Client: A phenylalanine on one of the target's helices stands out in this largely hydrophobic site. The target is subunit F of an archaeal V-type ATP synthase, and the design is a 65-residue minibinder with two helices.

Target sequence: MLLRKLMDGCLNLKVAAVGDPVFISGFMLAGAEGFEATSGEEVIKLVRELTESGRYGLVVLPERFVEETKELRSKLIREGRIVPIFAFIPDYTGVKGRRVEELKRSISLAVGAELKL

Starting design: SPFEFKFKNPEEAEIAKAPVGIMYASAYYDHKEGGPDALISEKEFEIVEEVAEEMLEAIEEEINN

Modelled complex:
């Protein structure tokens, strides 16, 4: 799989979380490296540095930065780079309704299913 | 595993399962809901899924130390 190809070419890849302090602290508890950035300009600068370092396989970002990172992400695709990949996390703070309940259910299933596997 | 994880607060590792699950679920929906214009390709989702599994394993190891 793709992870095996990363092992063949890149070892000790890290997960980076880039965002506000609350956002990054959650992922740092899960073992990611946290990088504080709150403006789009700061995010672009950090993400570019993380990309150029070659040490990160996954960068986790708040969803609000999808458009601001689009040019950088497009550049990586044009250059044929496999890593880092980007995961965008919606803000579920204060959100109500069925979408929030579906997400909570999906989290419970993912945790349980992965532990059983 | 090609991924390396560092924990700042090992005693709080159990609560870290929630952000990992949110990451997994968000990537799943971004991949599934987007069709040909999906934000995350199938190959990219497979990486997120594997990272999530490895993070959960690392969390369990940290808890059991």
């Amino acid at each position: 799989m793709l992870l095996r190809k990363l092992m063949d070419g890149c070892l000790n890849l890290k997960v980076a979380a880039v965002g506000d302090p609350v956002f990054i602290s959650g992922f740092m508890l899960a073992g990611a490296e946290g990088f504080e950035a709150t403006s789009g300009e700061e995010v672009i600068k950090l993400v570019r540095e993380l990309t150029e370092s070659g040490r990160y396989g996954l960068v986790v970002l708040p969803e609000r930065f999808v458009e601001e990172t689009k040019e950088l992400r497009s550049k990586l695709i044009r250059e044929g780079r496999i890593v880092p990949i980007f995961a965008f996390i919606p803000d579920y703070t204060g959100v109500k309704g069925r979408r929030v309940e579906e997400l909570k259910r999906s989290i419970s299933l993912a945790v349980g299913a992965e532990l059983k596997l | 595993s090609p991924f390396e994880f560092k924990f700042k607060n090992p005693e709080e590792a159990e609560i870290a399962k929630a952000p990992v699950g949110i990451m997994y679920a968000s990537a799943y929906y971004d991949h599934k809901e987007g069709g040909p214009d999906a934000l995350i390709s199938e190959k990219e989702f497979e990486i997120v899924e594997e990272v999530a599994e490895e993070m959960l394993e690392a969390i369990e190891e940290e808890i059991n130390n």

How are the variants judged?

Consultant: Every structure and effect comes from a model's assessment of the predicted interface, and none is measured. Each step makes one or two replacements in the working design, the best so far, and is compared with it.

Client: What does M23→D do in the binder's first helix?

Consultant: It brings a large predicted loss. Binder M23 rests against target F27 and I89, and with aspartate the model cannot place the binder reliably. Burying a short, charged side chain among hydrophobic ones is probably costly. M23 stays.

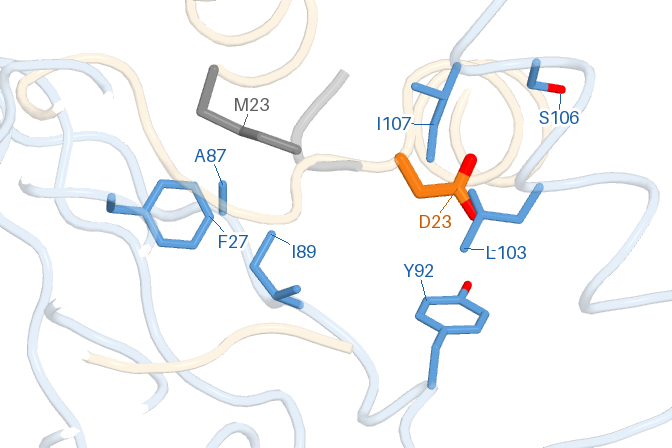
M23→D laid onto the earlier pose near target F27 and I89, with the old side chain gray, the new one orange and target residues blue. Here and below, any dashes link polar atoms that lie close in one sampled model; some don't hold up in repeat predictions, and the text doesn't count them.

Client: And S1→M/M55→F?

Consultant: The pair is computed to be unfavorable and is dropped. Binder S1, at the N-terminus, has no stable contact, while M55 in the second helix touches target A30. The variant's pose is uncertain. A rigid ring may fit poorly where flexible methionine sits, but neither replacement is isolated.

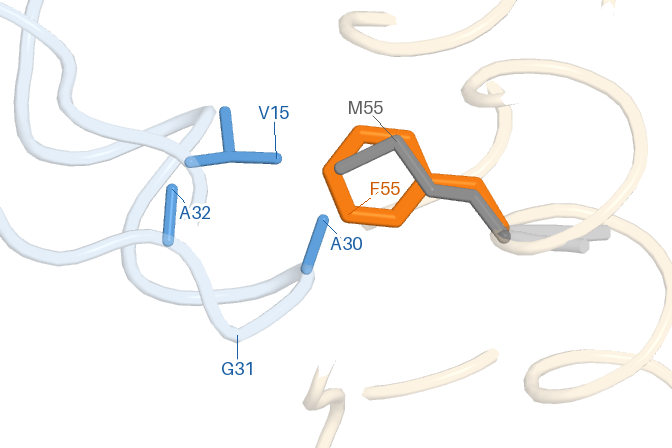
M55→F beside target V15, A30, G31 and A32.

Client: How does P2→N/M23→F fare?

Consultant: Predicted affinity decreases sharply, so neither is kept. Binder P2, in the N-terminal loop, touches target M7 and forms backbone hydrogen bonds with target N12 and L13. No dependable pose emerges for the variant. Phenylalanine keeps position 23 hydrophobic but may be too bulky, although either replacement could be responsible.

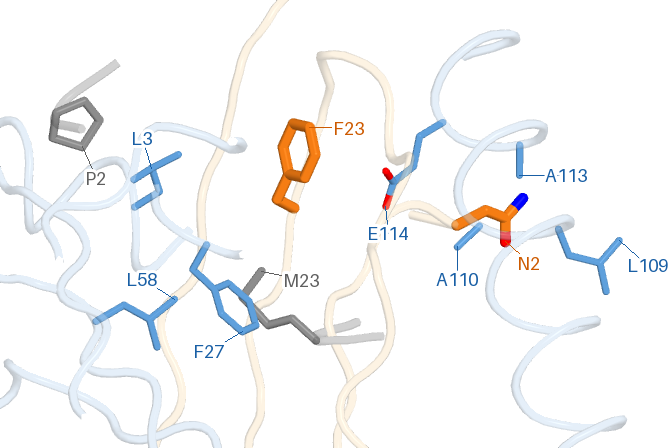
P2→N/M23→F laid onto the earlier pose, with target L3, F27, L58 and A110.

Client: What about P19→A, within the first helix?

Consultant: That is a large predicted gain, and A19 enters the working design. Both residues lie against target G26 and F27. The pose shifts, and binder P2 loses its M7 contact and both backbone hydrogen bonds. The likely benefit is a more regular helix, since proline lacks the backbone NH that helical hydrogen bonding needs.

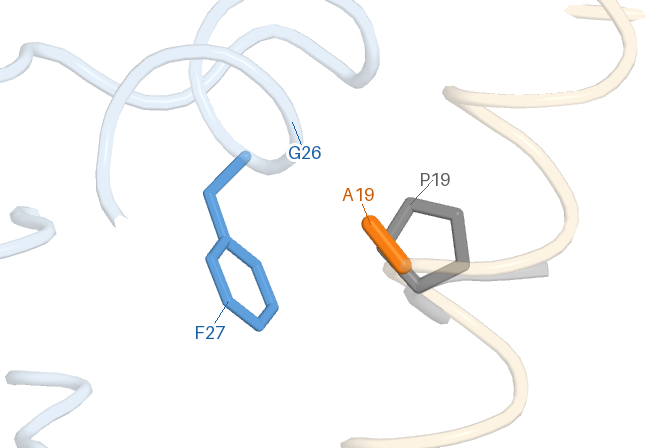
P19→A against target G26 and F27.

Client: Does V51→I in the second helix change anything?

Consultant: Predicted affinity is about the same, so V51 remains. Either side chain meets target L58. Binder M23 trades target I89 for V60, binder V48 gains target I85, and binder M55 loses target V15. These exchanges may cancel out.

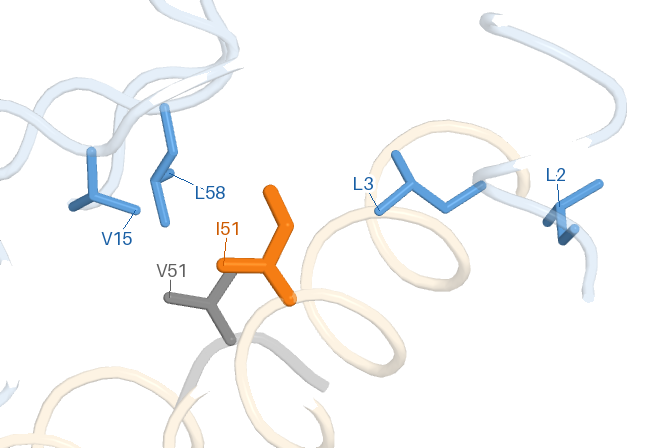
V51→I among target L2, L3, V15 and L58.

Client: And I59→M, farther along that helix?

Consultant: The variant is less likely to bind, by the model, and is set aside. Binder I59 sits against target A30, which methionine only grazes, although binder F5 picks up target L29. Branched isoleucine may cover this small residue better than a long, flexible chain does.

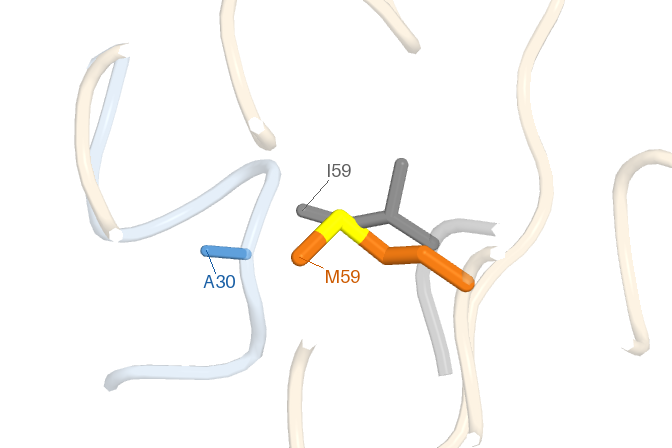
I59→M next to target A30.

Client: What happens with G21→L in the first helix?

Consultant: It gives a predicted loss, so glycine stays. Binder G21 scarcely reaches target I107, whereas leucine presses against it. Binder L56 also gains target L117, while binder M55 loses target V15. The added bulk may disturb how the helices sit, so a new hydrophobic contact is no guarantee of improvement.

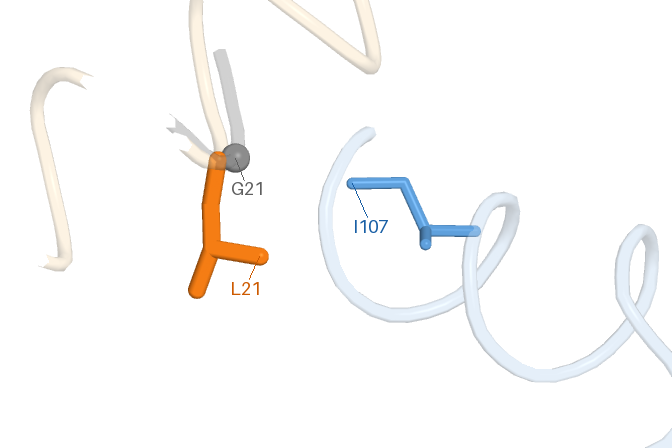
G21→L beside target I107.

Client: How about E44→V in the second helix?

Consultant: It is computed to be strongly unfavorable and is discarded. Valine, like glutamate, contacts target I85, but the pose moves and binder I47 meets target M7. Those contacts do not explain the size of the loss. A longer, polar side chain may suit this position better.

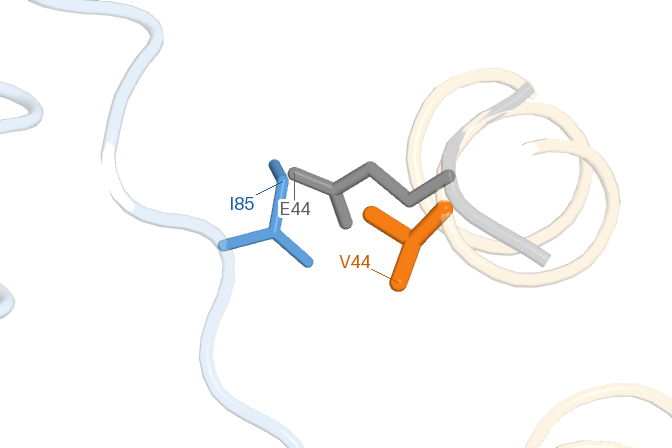
E44→V near target I85, with the old binder laid onto the new pose.

Client: And S26→E in the first helix?

Consultant: Predicted affinity decreases steeply, and serine is retained. Binder S26 lightly brushes target F88, I89 and P90, and glutamate leaves the model without a trustworthy pose. There is probably too little room beside that strand for a long, charged side chain.

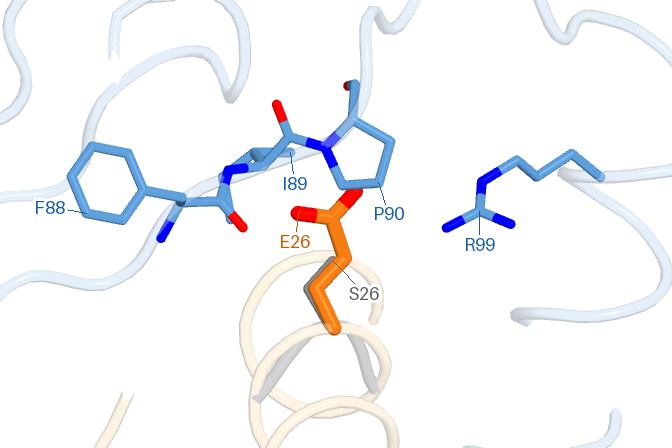
S26→E laid onto the earlier pose near target F88, I89, P90 and R99.

Client: What does F7→L do in the N-terminal loop?

Consultant: It is computed to be neutral, so F7 stays. Leucine makes fuller contact with target L29 than phenylalanine does. As the pose shifts, binder P2 gains target N12 and binder M23 gains target V60, but binder M55 loses target V15, perhaps offsetting the closer fit.

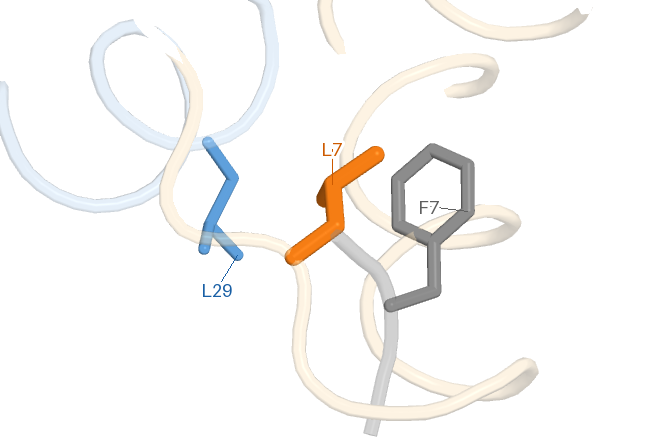
F7→L beside target L29.

Client: What about E44→Q?

Consultant: Predicted affinity increases, and Q44 joins the working design. Glutamine keeps the contact with target I85 and adds a hydrogen bond to the backbone of target I82. Its amide can donate to a backbone carbonyl, which neither charged glutamate nor valine can do through its side chain. That plausibly helps, though the pose also shifts. Binder M23, Y28 and V48 gain target V60, V111 and I85 respectively, while binder A19, M23 and L39 lose target G26, I89 and V66.

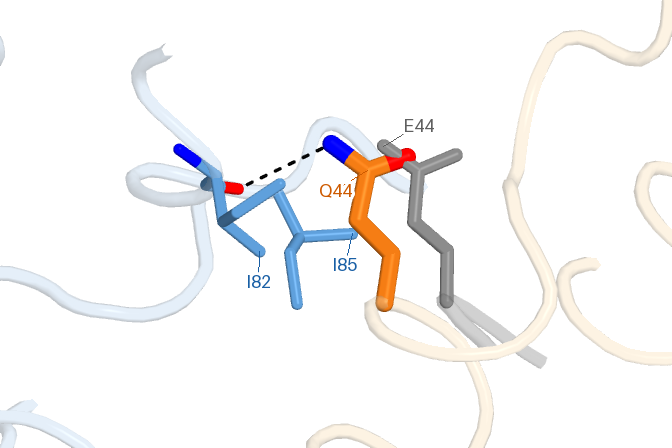
E44→Q with target I82 and I85.

Client: How does A19→V compare?

Consultant: There is no clear predicted gain or loss, and A19 remains. Alanine touches target F27, and valine reaches G26 too, but in the shifted pose binder A25 and Y28 lose target I107 and V111. That both residues serve supports the idea that removing proline is what counts here.

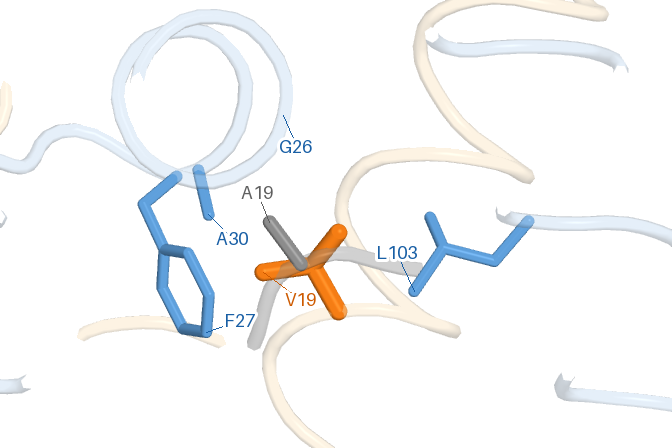
A19→V among target G26, F27, A30 and L103.

Client: And the charge reversal E12→K, early in the first helix?

Consultant: The model makes this variant less likely to bind, so E12 is kept. Both side chains lie against target L29, but the binder moves, its F5 losing target A30 and G31 and its A25 losing target I107. The cost may come from that lost packing, as no charged partner evidently explains it.

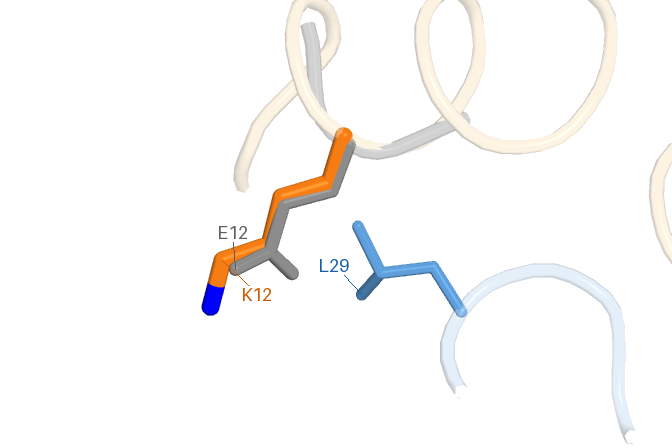
E12→K next to target L29.

Client: What comes of D30→M, later in that helix?

Consultant: Predicted affinity holds level, and D30 stays. Aspartate hardly meets target F88, while methionine settles against target A87 and F88. Extra hydrophobic contact on this part of the strand apparently adds little.

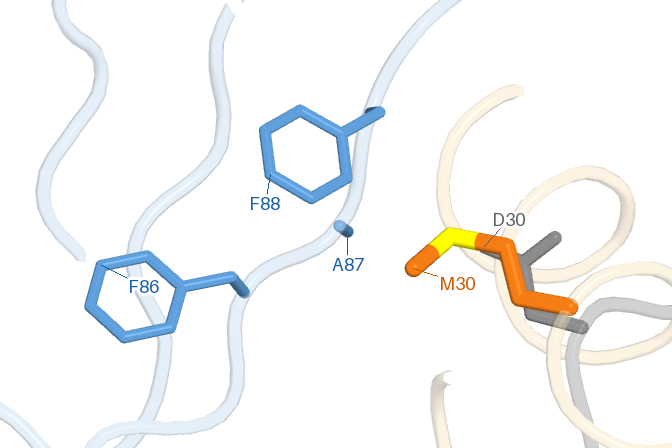
D30→M along target F86, A87 and F88.

Client: How does Q44→L/E54→V turn out?

Consultant: It is a large predicted loss, and neither is adopted. In the working design, Q44 bonds to the backbone of target I82, and binder E54, on the same helix, just skims target C10. The variant cannot be placed with confidence. Losing the amide would fit the other results at position 44, but E54→V may contribute.

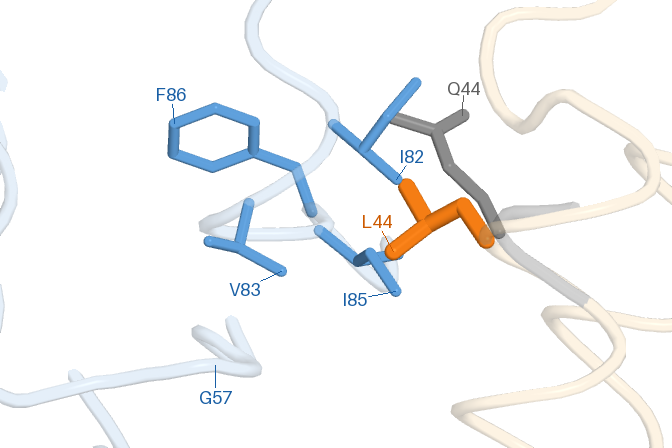
Q44→L laid onto the earlier pose near target I82, V83 and I85.

Client: And F5→V/V51→I?

Consultant: Together they are computed to be favorable, and both are carried forward. In the binder's loop, F5 touches target A30 and G31, while valine keeps only A30. Binder V51 is by now only loosely against target V15 and L58, whereas isoleucine nestles against target L13 and L58. Binder E50 gains target L13, and binder M55 gains target V15. Fuller hydrophobic packing may explain the gain, but V51→I alone is neutral in an earlier design and F5→V is never isolated, so neither gets sole credit.

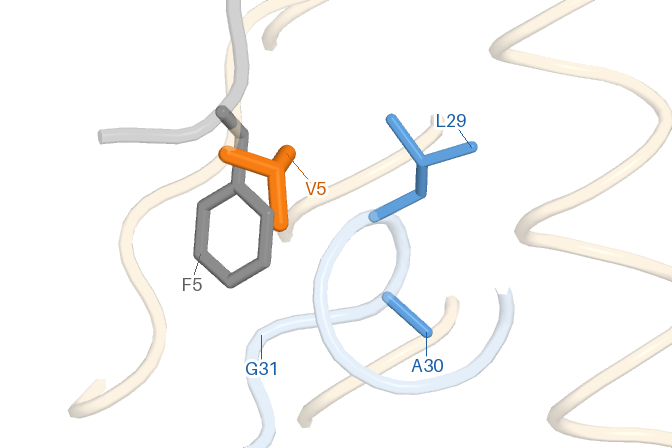
F5→V beside target L29, A30 and G31.

Client: What does F3→V do in the same loop?

Consultant: The variant is about as likely to bind, by the model, so F3 remains. Phenylalanine lies against target V15 and G31, while valine only brushes target A30 and G31. Binder E50 and I51 lose target L13, and binder M55 loses target V15. The contacts do not explain why this is tolerated.

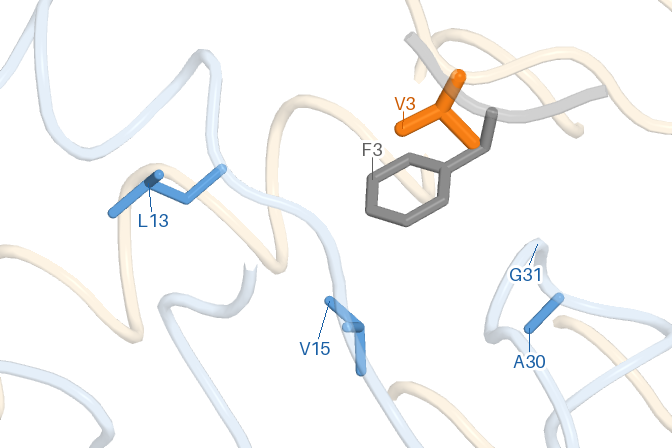
F3→V near target L13, V15, A30 and G31.

Client: How about A18→W/L56→M, one in each helix?

Consultant: Predicted affinity is essentially unchanged, and the pair is left out. Binder A18 scarcely meets target K104, whereas tryptophan rests on target V100. Binder L56 contacts target L115 and L117, but methionine keeps only L117. Binder L39 also gains target F88. The replacements could each be neutral or could offset one another.

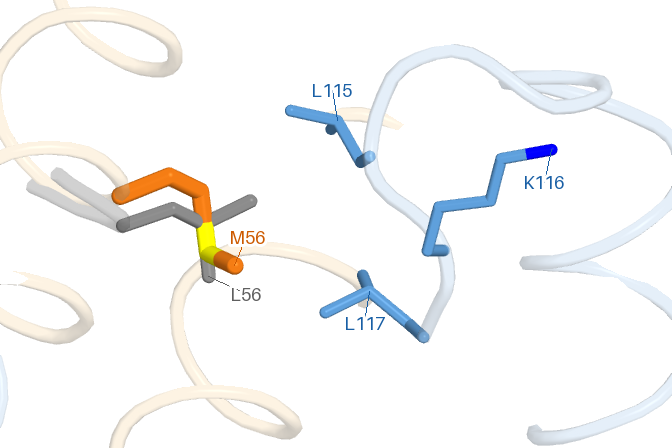
L56→M beside target L115, K116 and L117.

Client: Which design comes out best overall?

Consultant: The one carrying F5→V/P19→A/E44→Q/V51→I. It shows a large predicted gain over the start, and its interface is modelled with confidence.

Final design: SPFEVKFKNPEEAEIAKAAVGIMYASAYYDHKEGGPDALISEKQFEIVEEIAEEMLEAIEEEINN

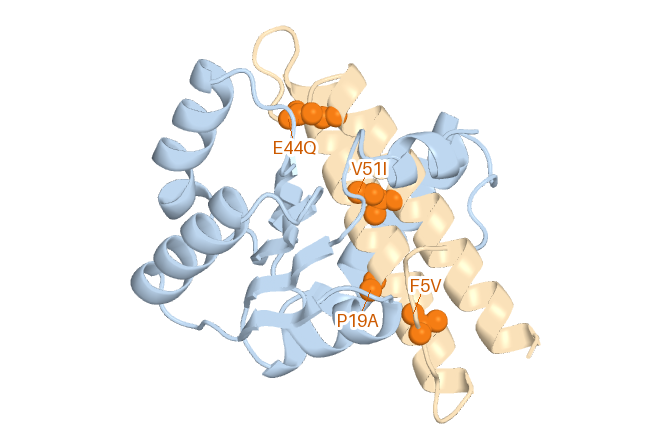
The whole final complex, with the target pale blue, the binder pale orange and side chains that differ from the start as orange spheres.

Client: So what does this target want from a binder?

Consultant: The predictions favor two helices with closely fitted hydrophobic side chains and a few well-placed hydrogen bonds. On the binder's first helix, that means alanine or valine at 19 against target F27, and methionine at 23 against target L58 and V60. Small residues suit binder positions 21 and 26. In the final model, binder S26 hydrogen-bonds to the backbone of target F88, and binder E12, I15 and A16 gather around target L29.

On the second helix, the predictions favor glutamine at 44, lying on target I85 and bonding to the backbone of target I82. They also favor a branched hydrophobic residue at 51 near target L58, and isoleucine at 59 on target A30. The best design pairs I51 with V5 and keeps M55 against target V15 and A30. Binder positions 3, 7 and 30 appear more tolerant.

The predictions argue against proline at binder position 19, an acidic residue at 23 or 26, leucine at 21, lysine at 12, valine at 44 and methionine at 59. Phenylalanine at 23 or 55 and leucine at 44 are also suspect, though seen only in pairs. Added hydrophobic contact alone does not reliably raise predicted affinity.